An arginine stands in a loop between two strands of the tail terminator from Aureliella helgolandensis, offering a binder both a positive charge and a long flank to lean against. That protein, or possibly one domain of it, is the target here, and the binder is a 72-residue minibinder. Every structure and outcome below is a computed prediction, not a measurement.

Target sequence: MPTPIQELTIALQSAIAAELSIVIERRKIAYFTPGEVREGKYIIVGIGEDTNAKRGIDLLDLQVDLGYQIALPEPTESNPDPANNIPWSDEQEQKVDAIKQLFRPDGALRDRAIAGVNYLRMQNTPIYRPDMLLDNQIFTSVIRLEFRSENE

Starting binder: HRRRRRRRYTWYELLEFYQEHYNDFFYNYQRYQYYRRNRPGGDYMDEYYDRWKNARWELQQMIRLMRRQLRR

The predicted pose of the binder on its target:
């Protein structure tokens, strides 16, 4: 039987993929190699499932990460330093923003009871990993979603 | 839904928990309304919308707990 975090992660994978017409890969390890992400890839990872007793109610806190990774393009004469190509990086951030919009108050997935859980918050800080960009030549952005369910 | 073992609380404890959940709900509702009026569409309005919705949901769970414990 799937655990609560597994059930939530699978349901989110399906719902987000349907809303944006994208393919999301469910993984335990949140990173691809540069070769794997030449055209950009979305991943989803169930990160946390913790019990919490809050003012008498028995709850589960659930954490899911959504990642987007794409390798820097090869340097060319017109683009010799891809890491500083602002229009390109802006484009990647806009793809990540499309996911974030689904969970804003007016977003398509905000008030849907996905796997029966209650939305808590979303974080995308930092918007991208500078260390991954500079050291590995991969643009990496992670959206952290937190949910809460009744533990029973 | 799987059933789990539930704690039993005294009535005094239940009332105290209820008051805490209600206060949390009401505070966040007031903050949300303040930002909705004064800085609509901003990050603070969105944050307190989230906090208010969650506090309301938790208050509903607290009410549900109280109802369950009062059953015979």
């Amino acid at each position: 039987m799937p655990t609560p975090i597994q059930e939530l992660t699978i349901a989110l994978q399906s719902a987000i993929a349907a809303e944006l017409s994208i393919v999301i890969e469910r993984r335990k390890i949140a990173y691809f190699t540069p070769g794997e992400v030449r055209e950009g890839k979305y991943i989803i990872v169930g990160i946390g499932e913790d019990t919490n007793a809050k003012r008498g109610i028995d709850l589960l806190d659930l954490q899911v990460d959504l990642g987007y990774q794409i390798a820097l393009p090869e340097p060319t004469e017109s683009n010799p330093d891809p890491a500083n190509n602002i229009p390109w990086s802006d484009e990647q951030e806009q793809k990540v923003d499309a996911i974030k919009q689904l969970f804003r108050p007016d977003g398509a997935l905000r008030d849907r009871a996905i796997a029966g859980v209650n939305y808590l918050r979303m974080q995308n800080t930092p918007i991208y990993r500078p260390d991954m960009l500079l050291d590995n030549q991969i643009f990496t952005s992670v959206i952290r979603l937190e949910f809460r369910s009744e533990n029973e | 839904h799987r059933r789990r073992r539930r704690r039993r609380y005294t009535w005094y404890e239940l009332l105290e928990f209820y008051q805490e959940h209600y206060n949390d709900f009401f505070y966040n509702y007031q903050r949300y309304q303040y930002y909705r009026r004064n800085r609509p569409g901003g990050d603070y309005m969105d944050e307190y919308y989230d906090r208010w919705k969650n506090a309301r949901w938790e208050l509903q769970q607290m009410i549900r707990l109280m109802r369950r414990q009062l059953r015979r």

The arginine is the target's Arg55, and the binder's first helix lies against it. The second helix runs past the target's Pro105, Arg110, Asn118, Ile57 and Glu150. Each mutant carries substitutions in the binder and is compared with the template, the best design up to that point.

What is the verdict on Q61K? Unfavourable, with weaker binding predicted. Gln61, in the second helix, only grazes the target's Ile57 and Glu150. Lysine might seem a good partner for that glutamate, but the mutant cannot be placed reliably on the target. A charge may be unwelcome beside the nonpolar Ile57.

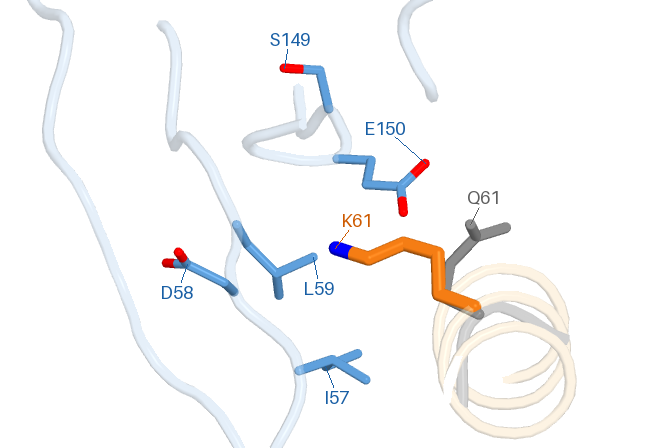
Q61K, laid onto the earlier pose near the target's Ile57 and Glu150, with the old side chain gray, the new one orange and target residues blue. Here and below, any dashes link polar atoms that lie close in one sampled model; only those that persist from model to model count as bonds in the text.

Is N54R+E58Y a stronger binder than the template? No, it is predicted to be weaker. In the second helix, Asn54 hydrogen-bonds to the target's Asn118 and touches Leu120, while Glu58 forms salt bridges with the target's Lys54, Arg55 and Arg148. The mutant has no dependable pose. Removing an acid and adding a base beside this positive cluster could each do harm.

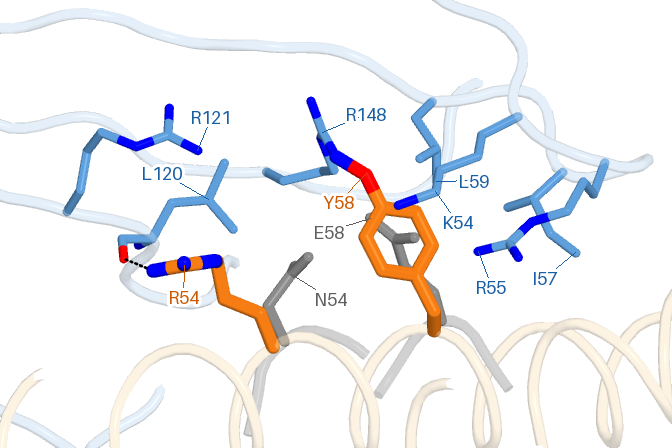
N54R+E58Y with the target's Lys54, Arg55, Leu120 and Arg148.

If R3A+D50N were made, would it lose grip on the target? No, its predicted grip stays about the same. Arg3, in the binder's N-terminal tail, gives up only a glancing contact with the target's Glu152. In the second helix, Asn50 rests against the target's Tyr119 and loses the salt bridge that Asp50 makes with Arg110. The binder's Asp46 takes over that bridge, which may offset the loss.

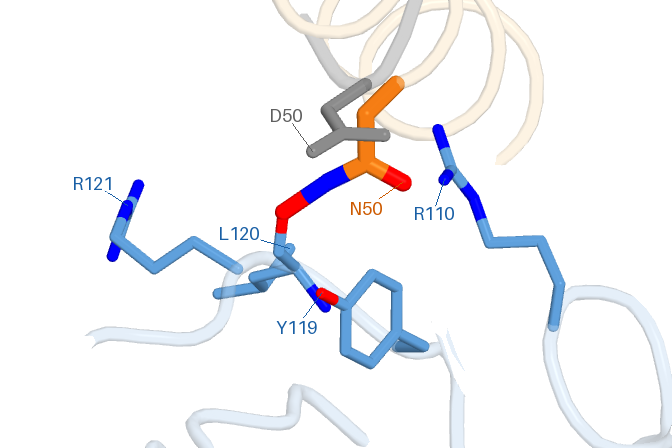
D50N with the target's Arg110 and Tyr119.

Does R4Y+W57F qualify as an improvement? It does not; predicted binding is essentially flat. Tyr4 gives the tail new hydrogen bonds to the target's Asn151. Trp57, in the second helix, lies across the target's Leu59, Asn118, Arg148 and Ser149, and phenylalanine covers much the same patch, exchanging Leu59 for Gly116. The binder's Asn54 loses its bond to Asn118. A smaller ring seems tolerable, though gains and losses may be cancelling.

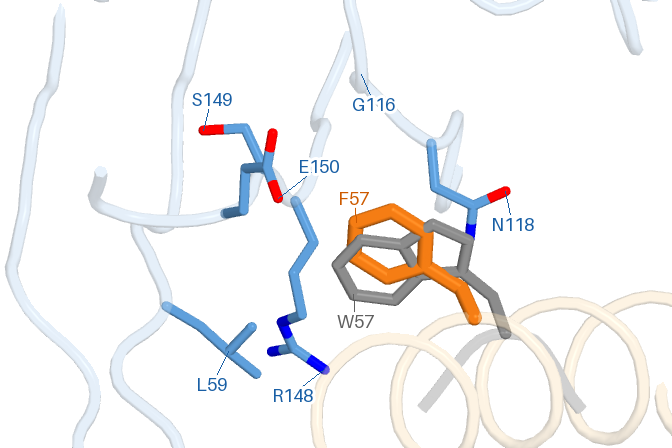
W57F with the target's Leu59, Gly116, Asn118, Arg148 and Ser149.

Briefly, what does H1R do to binding? It has no appreciable predicted effect. Neither histidine nor arginine at the tip of the tail keeps any lasting contact with the target.

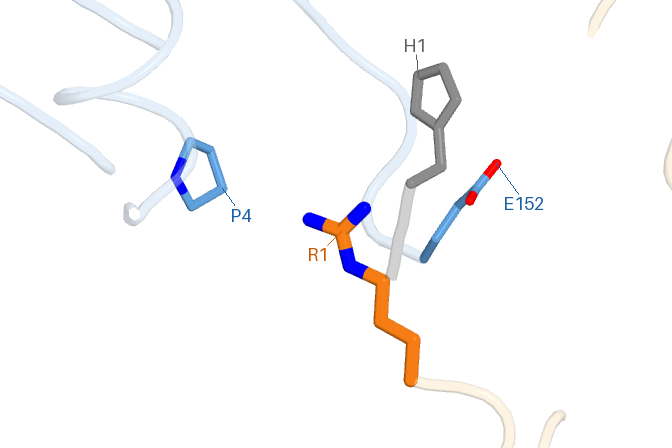
H1R, with the old binder laid onto the new pose and the target's Pro4 and Glu152 drawn.

How does H1R+D46V+D50N fare? Very favourably: predicted binding improves greatly, and this mutant becomes the template. Arg1 still stays clear of the target. Val46, in the second helix, sits against the target's Pro105 as aspartate does, but offers a nonpolar surface better suited to the proline ring. Asn50 replaces the salt bridge to the target's Arg110 with a hydrogen bond and touches Tyr119. Since H1R and D50N have each appeared in neutral mutants, D46V is the likeliest cause, although it may need Asn50 alongside it.

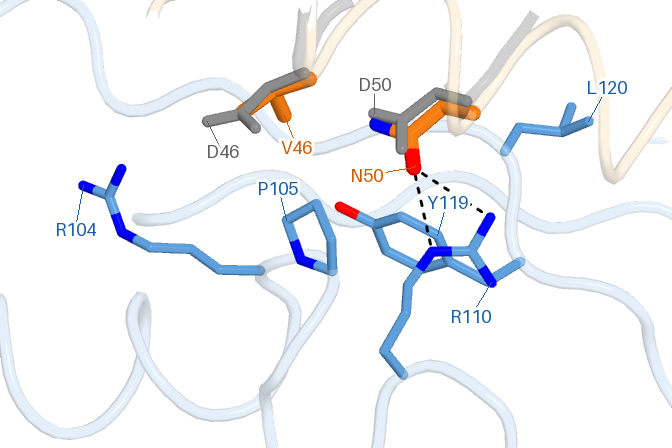
D46V+D50N with the target's Pro105, Arg110 and Tyr119.

Does Y9S+W57R+Q61F bind more strongly than the template? No, far more weakly in the prediction, and without a trustworthy pose. Tyr9, just before the first helix, covers the target's Gly56 and hydrogen-bonds to its backbone, a reach that serine probably lacks. Arg57 would bring a positive charge to the target's Arg148, and Phe61 adds bulk by Ile57. Any of these could be responsible.

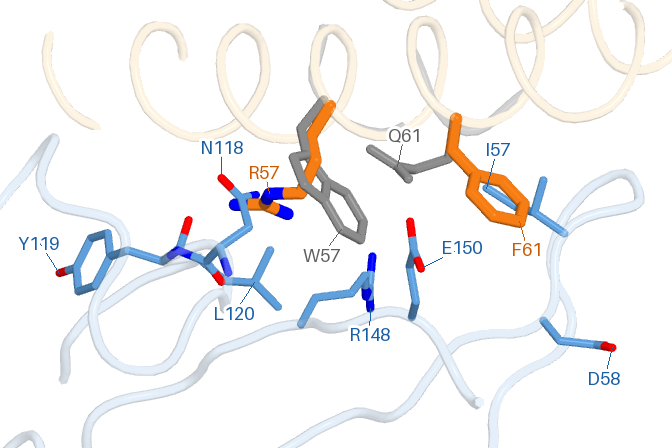
W57R+Q61F, laid onto the earlier pose near the target's Ile57, Asn118 and Arg148.

Would H21Q+K53P+E58F loosen the binder's hold? Yes, the predicted loss is large, and no clear binding mode emerges. His21, in the first helix, hydrogen-bonds to the backbone of the target's Arg55 and touches Ile57, while Lys53 leans on the target's Arg110. Proline at 53 probably disrupts the second helix, and Phe58 cannot make the glutamate's salt bridges. Their separate costs are unknown.

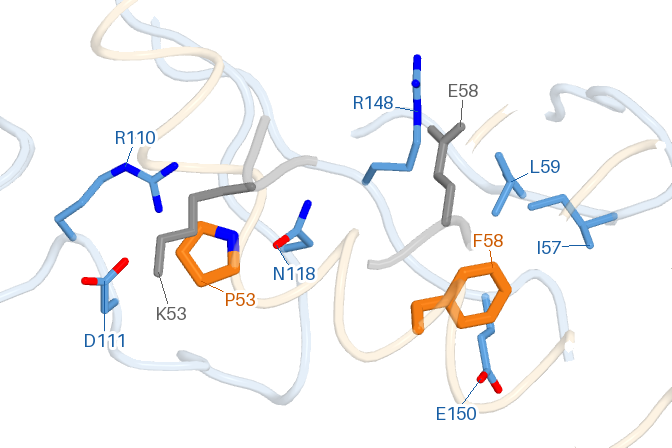
K53P+E58F, laid onto the earlier pose near the target's Ile57, Arg110 and Arg148.

If only stronger binders are worth making, does F17L qualify? It does not; predicted binding falls sharply. Phe17, in the first helix, lies against the target's Arg55 and Gly56, and with leucine the complex no longer settles into a reliable arrangement. Being nonpolar is apparently not enough here. A flat ring probably fits the arginine's flank and the exposed glycine backbone better than a branched chain.

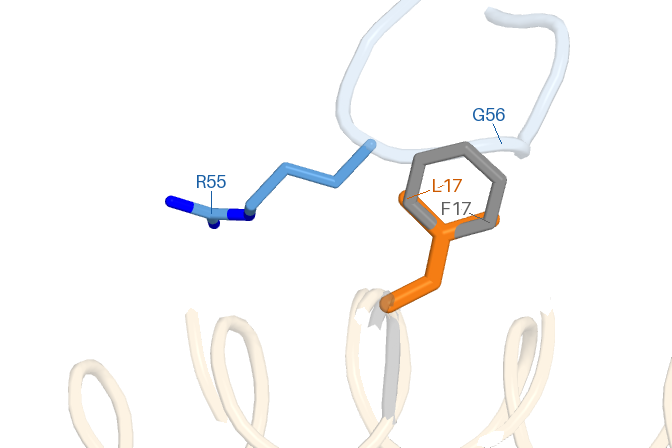
F17L, laid onto the earlier pose near the target's Arg55 and Gly56.

In short, how does E20D+K53Y affect binding? It impairs it, according to the prediction. In the first helix, Asp20 keeps the glutamate's contact with the target's Arg55 and adds a salt bridge. Tyr53 keeps the lysine's contact with the target's Arg110 and also reaches Asp111. These apparent gains do not explain the decline.

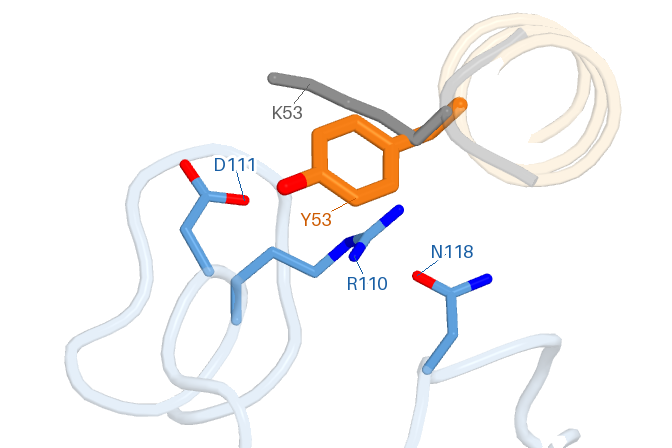
K53Y with the target's Arg110, Asp111 and Asn118.

What is the verdict on H21Y+V46D+L65F? Strongly unfavourable, with much weaker predicted binding and an uncertain pose. Tyr21 enlarges the ring by the target's Arg55, and Asp46 returns a charge to the target's Pro105. Phe65 adds bulk in the second helix where leucine just brushes the target's Gly56 and Ile57. This mutant alone cannot show which matters.

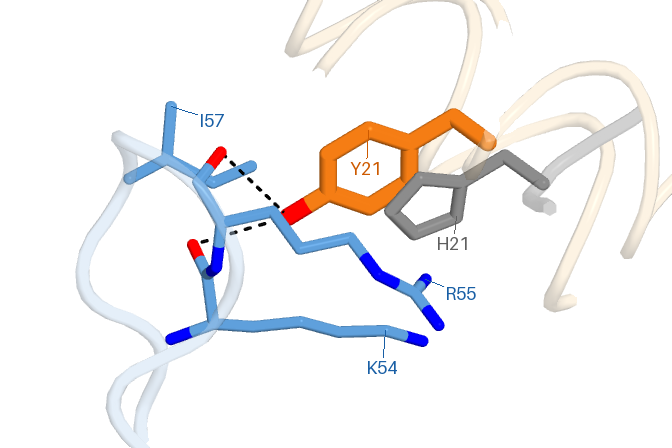
H21Y with the target's Lys54, Arg55 and Ile57.

Is H21Y by itself stronger than the template? No, it is predicted to be roughly equivalent. Tyrosine keeps the histidine's contacts with the target's Arg55 and Ile57 and adds a hydrogen bond to the backbone of Lys54. Meanwhile, the binder's Glu20 gains a salt bridge to Arg55 and its Glu58 loses one. Either ring seems to serve, so the previous loss probably comes from V46D, L65F or the combination.

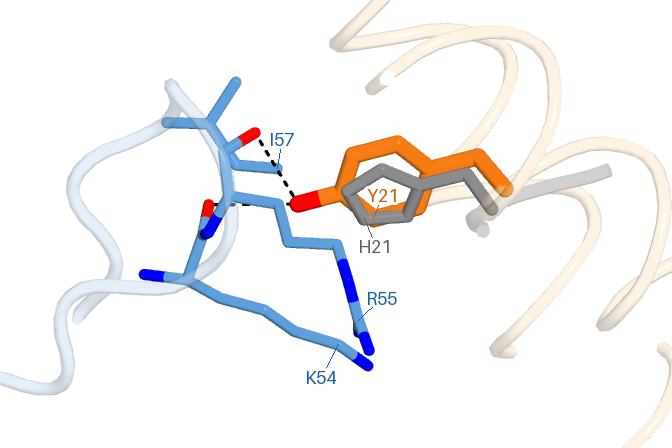
H21Y as a single substitution, with the target's Lys54, Arg55 and Ile57.

Would E20W+N50T+N54E lose grip? Yes, its grip is expected to loosen. Trp20 spreads over the target's Lys54 and Arg55. Thr50 still hydrogen-bonds to the target's Arg110 but leaves Tyr119, and Glu54 trades the bond to Asn118 for salt bridges with the target's Lys54, Arg121 and Arg148. The binder's Asp24 and Glu58 both lose their bridges to Arg55, so the new pairings may come at the expense of better ones.

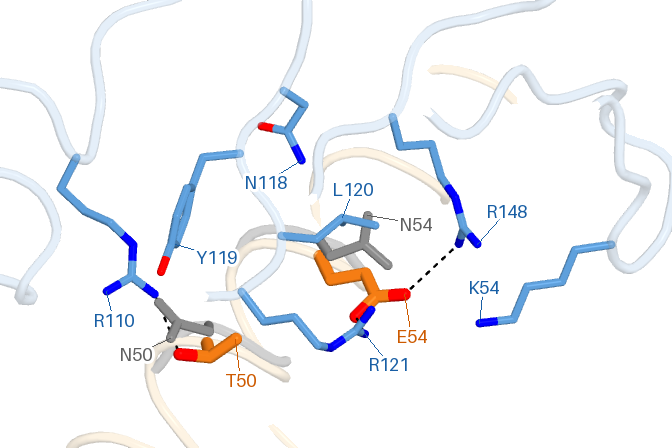
N50T+N54E with the target's Lys54, Arg110, Asn118, Arg121 and Arg148.

Does N54T count as an improvement? It does; predicted binding goes up, and it becomes the template. Threonine preserves the asparagine's hydrogen bond to the target's Asn118 and its contact with Leu120, and adds a bond to the backbone of Tyr119. A short, uncharged side chain bearing both a hydroxyl and a methyl plausibly suits this partly polar, partly greasy spot.

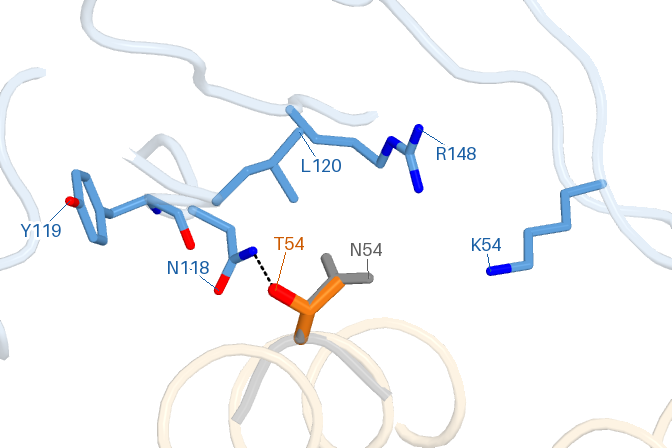
N54T with the target's Asn118, Tyr119 and Leu120.

Briefly, what does R2K+Y49Q do? It severely impairs predicted binding. Lys2 loses only the arginine's faint touch on the target's Glu152. Tyr49, in the second helix, lies against the target's Pro105 and Arg110 and hydrogen-bonds to Asp111, whereas glutamine merely skims Pro105. The binder's Lys53 also leaves Arg110, and its Gly41 loses a backbone hydrogen bond to the target's Arg104. Losing the tyrosine is the likelier cause, as it seems to hold this end of the interface together.

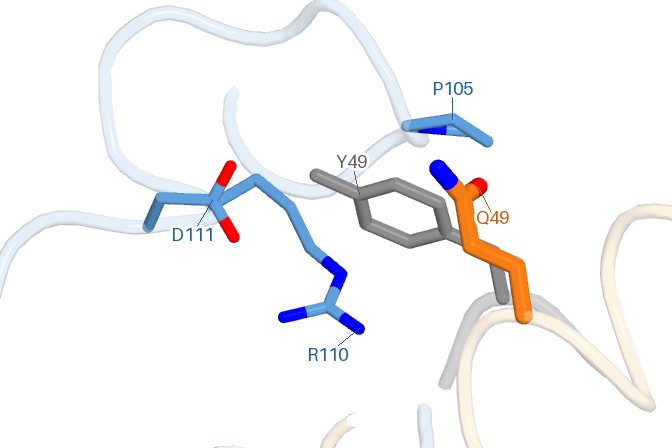
Y49Q with the target's Pro105, Arg110 and Asp111.

How should E20Y+W57I be judged? Very unfavourably: predicted binding is much weaker, with no credible placement on the target. Tyr20 puts a large ring by the target's Arg55, while Ile57 in the binder removes the ring that spans the target's Leu59, Asn118, Arg148 and Ser149. The earlier tolerance of phenylalanine suggests that this patch prefers an aromatic, but E20Y may contribute too.

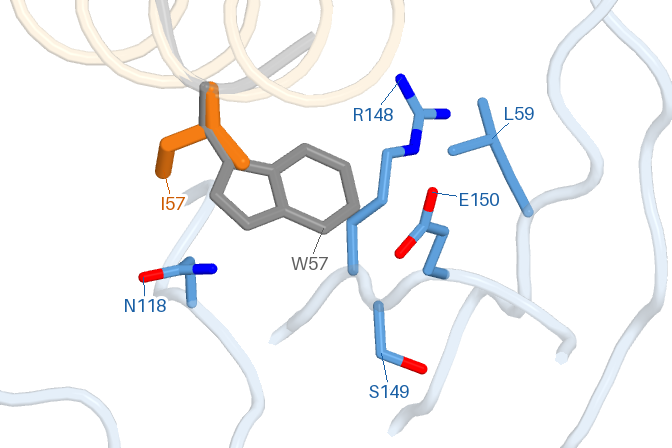
W57I with the target's Leu59, Asn118, Arg148 and Ser149.

Is E20G+Q61I a stronger binder than the template? Yes, it is predicted to be stronger, and it becomes the new template. Gly20 gives up most of the glutamate's contact with the target's Arg55. Ile61 keeps the glutamine's contact with the target's Ile57 and also lies against Glu150. The binder's His21 gains contact with the target's Lys54, while its Thr54 loses the bond to Tyr119. Better nonpolar packing at 61 is a plausible reason, but neither substitution is tested alone.

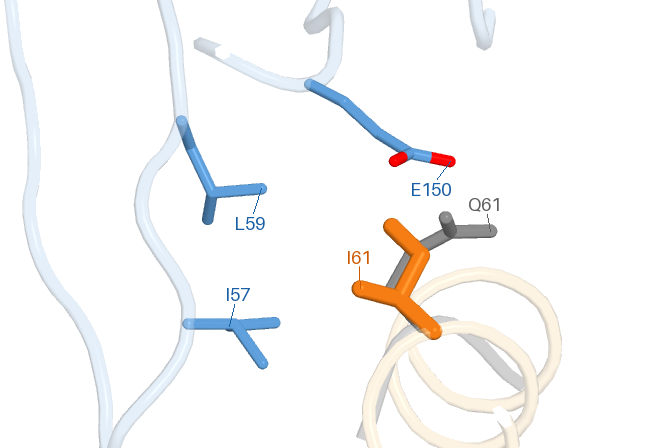
Q61I with the target's Ile57, Leu59 and Glu150.

Would R5L cost the binder any grip? No, its modelled grip stays about the same. Neither side chain at this tail position engages the target consistently. The bond from the binder's Thr54 to the target's Tyr119 backbone reappears, suggesting that it comes and goes with little consequence.

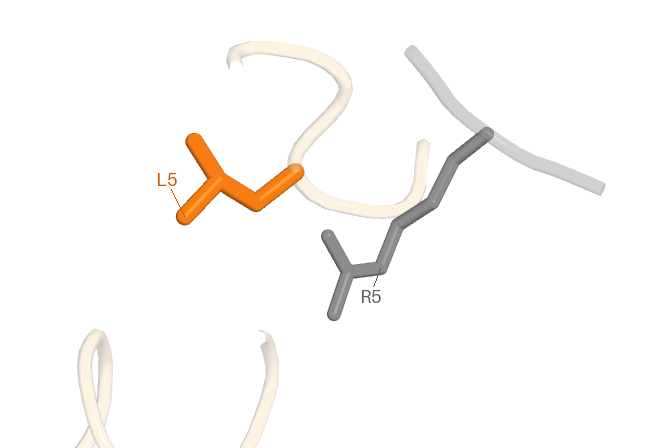
R5L, with the old binder laid onto the new pose and no target residue close enough to be drawn.

Does Y49K+I61F qualify as a gain? It does not; predicted binding drops steeply. Phe61 touches the target's Ile57 and Glu150 just as isoleucine does. Lys49, however, keeps none of the tyrosine's contacts, and its charge may be repelled by the target's Arg110. The binder's Gly41 and Lys53 lose their partners, as with Y49Q. That repetition points to position 49, though a cost from Phe61 cannot be excluded.

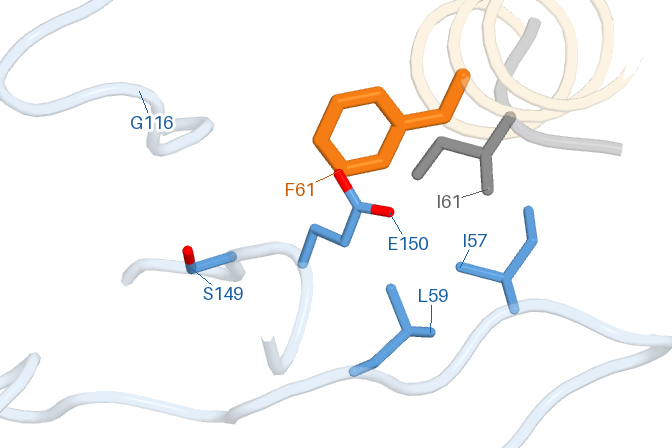
I61F with the target's Ile57, Leu59 and Glu150.

The best design overall carries H1R+E20G+D46V+D50N+N54T+Q61I. It is predicted to bind far better than the starting binder, and its interface is modelled with confidence.

Final binder: RRRRRRRRYTWYELLEFYQGHYNDFFYNYQRYQYYRRNRPGGDYMVEYYNRWKTARWELQIMIRLMRRQLRR

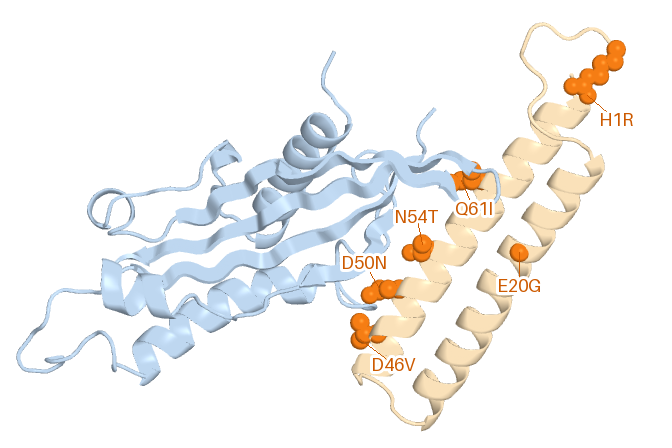
The final complex, with the target pale blue, the binder pale orange and side chains that differ from the start shown as orange spheres.

What, then, does this target want from a binder? Around its Arg55 loop, the predictions favour rings: phenylalanine at binder position 17, where the evidence is most direct, histidine or tyrosine at 21, and, less certainly, tyrosine at 9. The binder's Asp24 and Glu58 answer the positive cluster of Lys54, Arg55 and Arg148, while position 20 can do without a side chain.

Along the second helix, the predictions favour valine at 46 against the target's Pro105, tyrosine at 49 across Pro105, Arg110 and Asp111, and asparagine at 50 beside Arg110. They favour threonine at 54 by the target's Asn118 and Leu120, an aromatic at 57, and isoleucine at 61 against the target's Ile57. The binder's Met62 and Arg64, never varied, meet Ile57 and Glu150 respectively. Changes in the tail appear to matter little.

The predictions argue against leucine at 17 and lysine at 61. With less certainty, because these come in combinations, they argue against removing the rings at 49 and 57 or the acid at 58, placing a charge at 46 or 54, adding large rings at 20 or 61, and putting proline in the helix. Extra salt bridges are no guarantee of a gain, and the modelled improvements here all come with compact, uncharged side chains at the interface.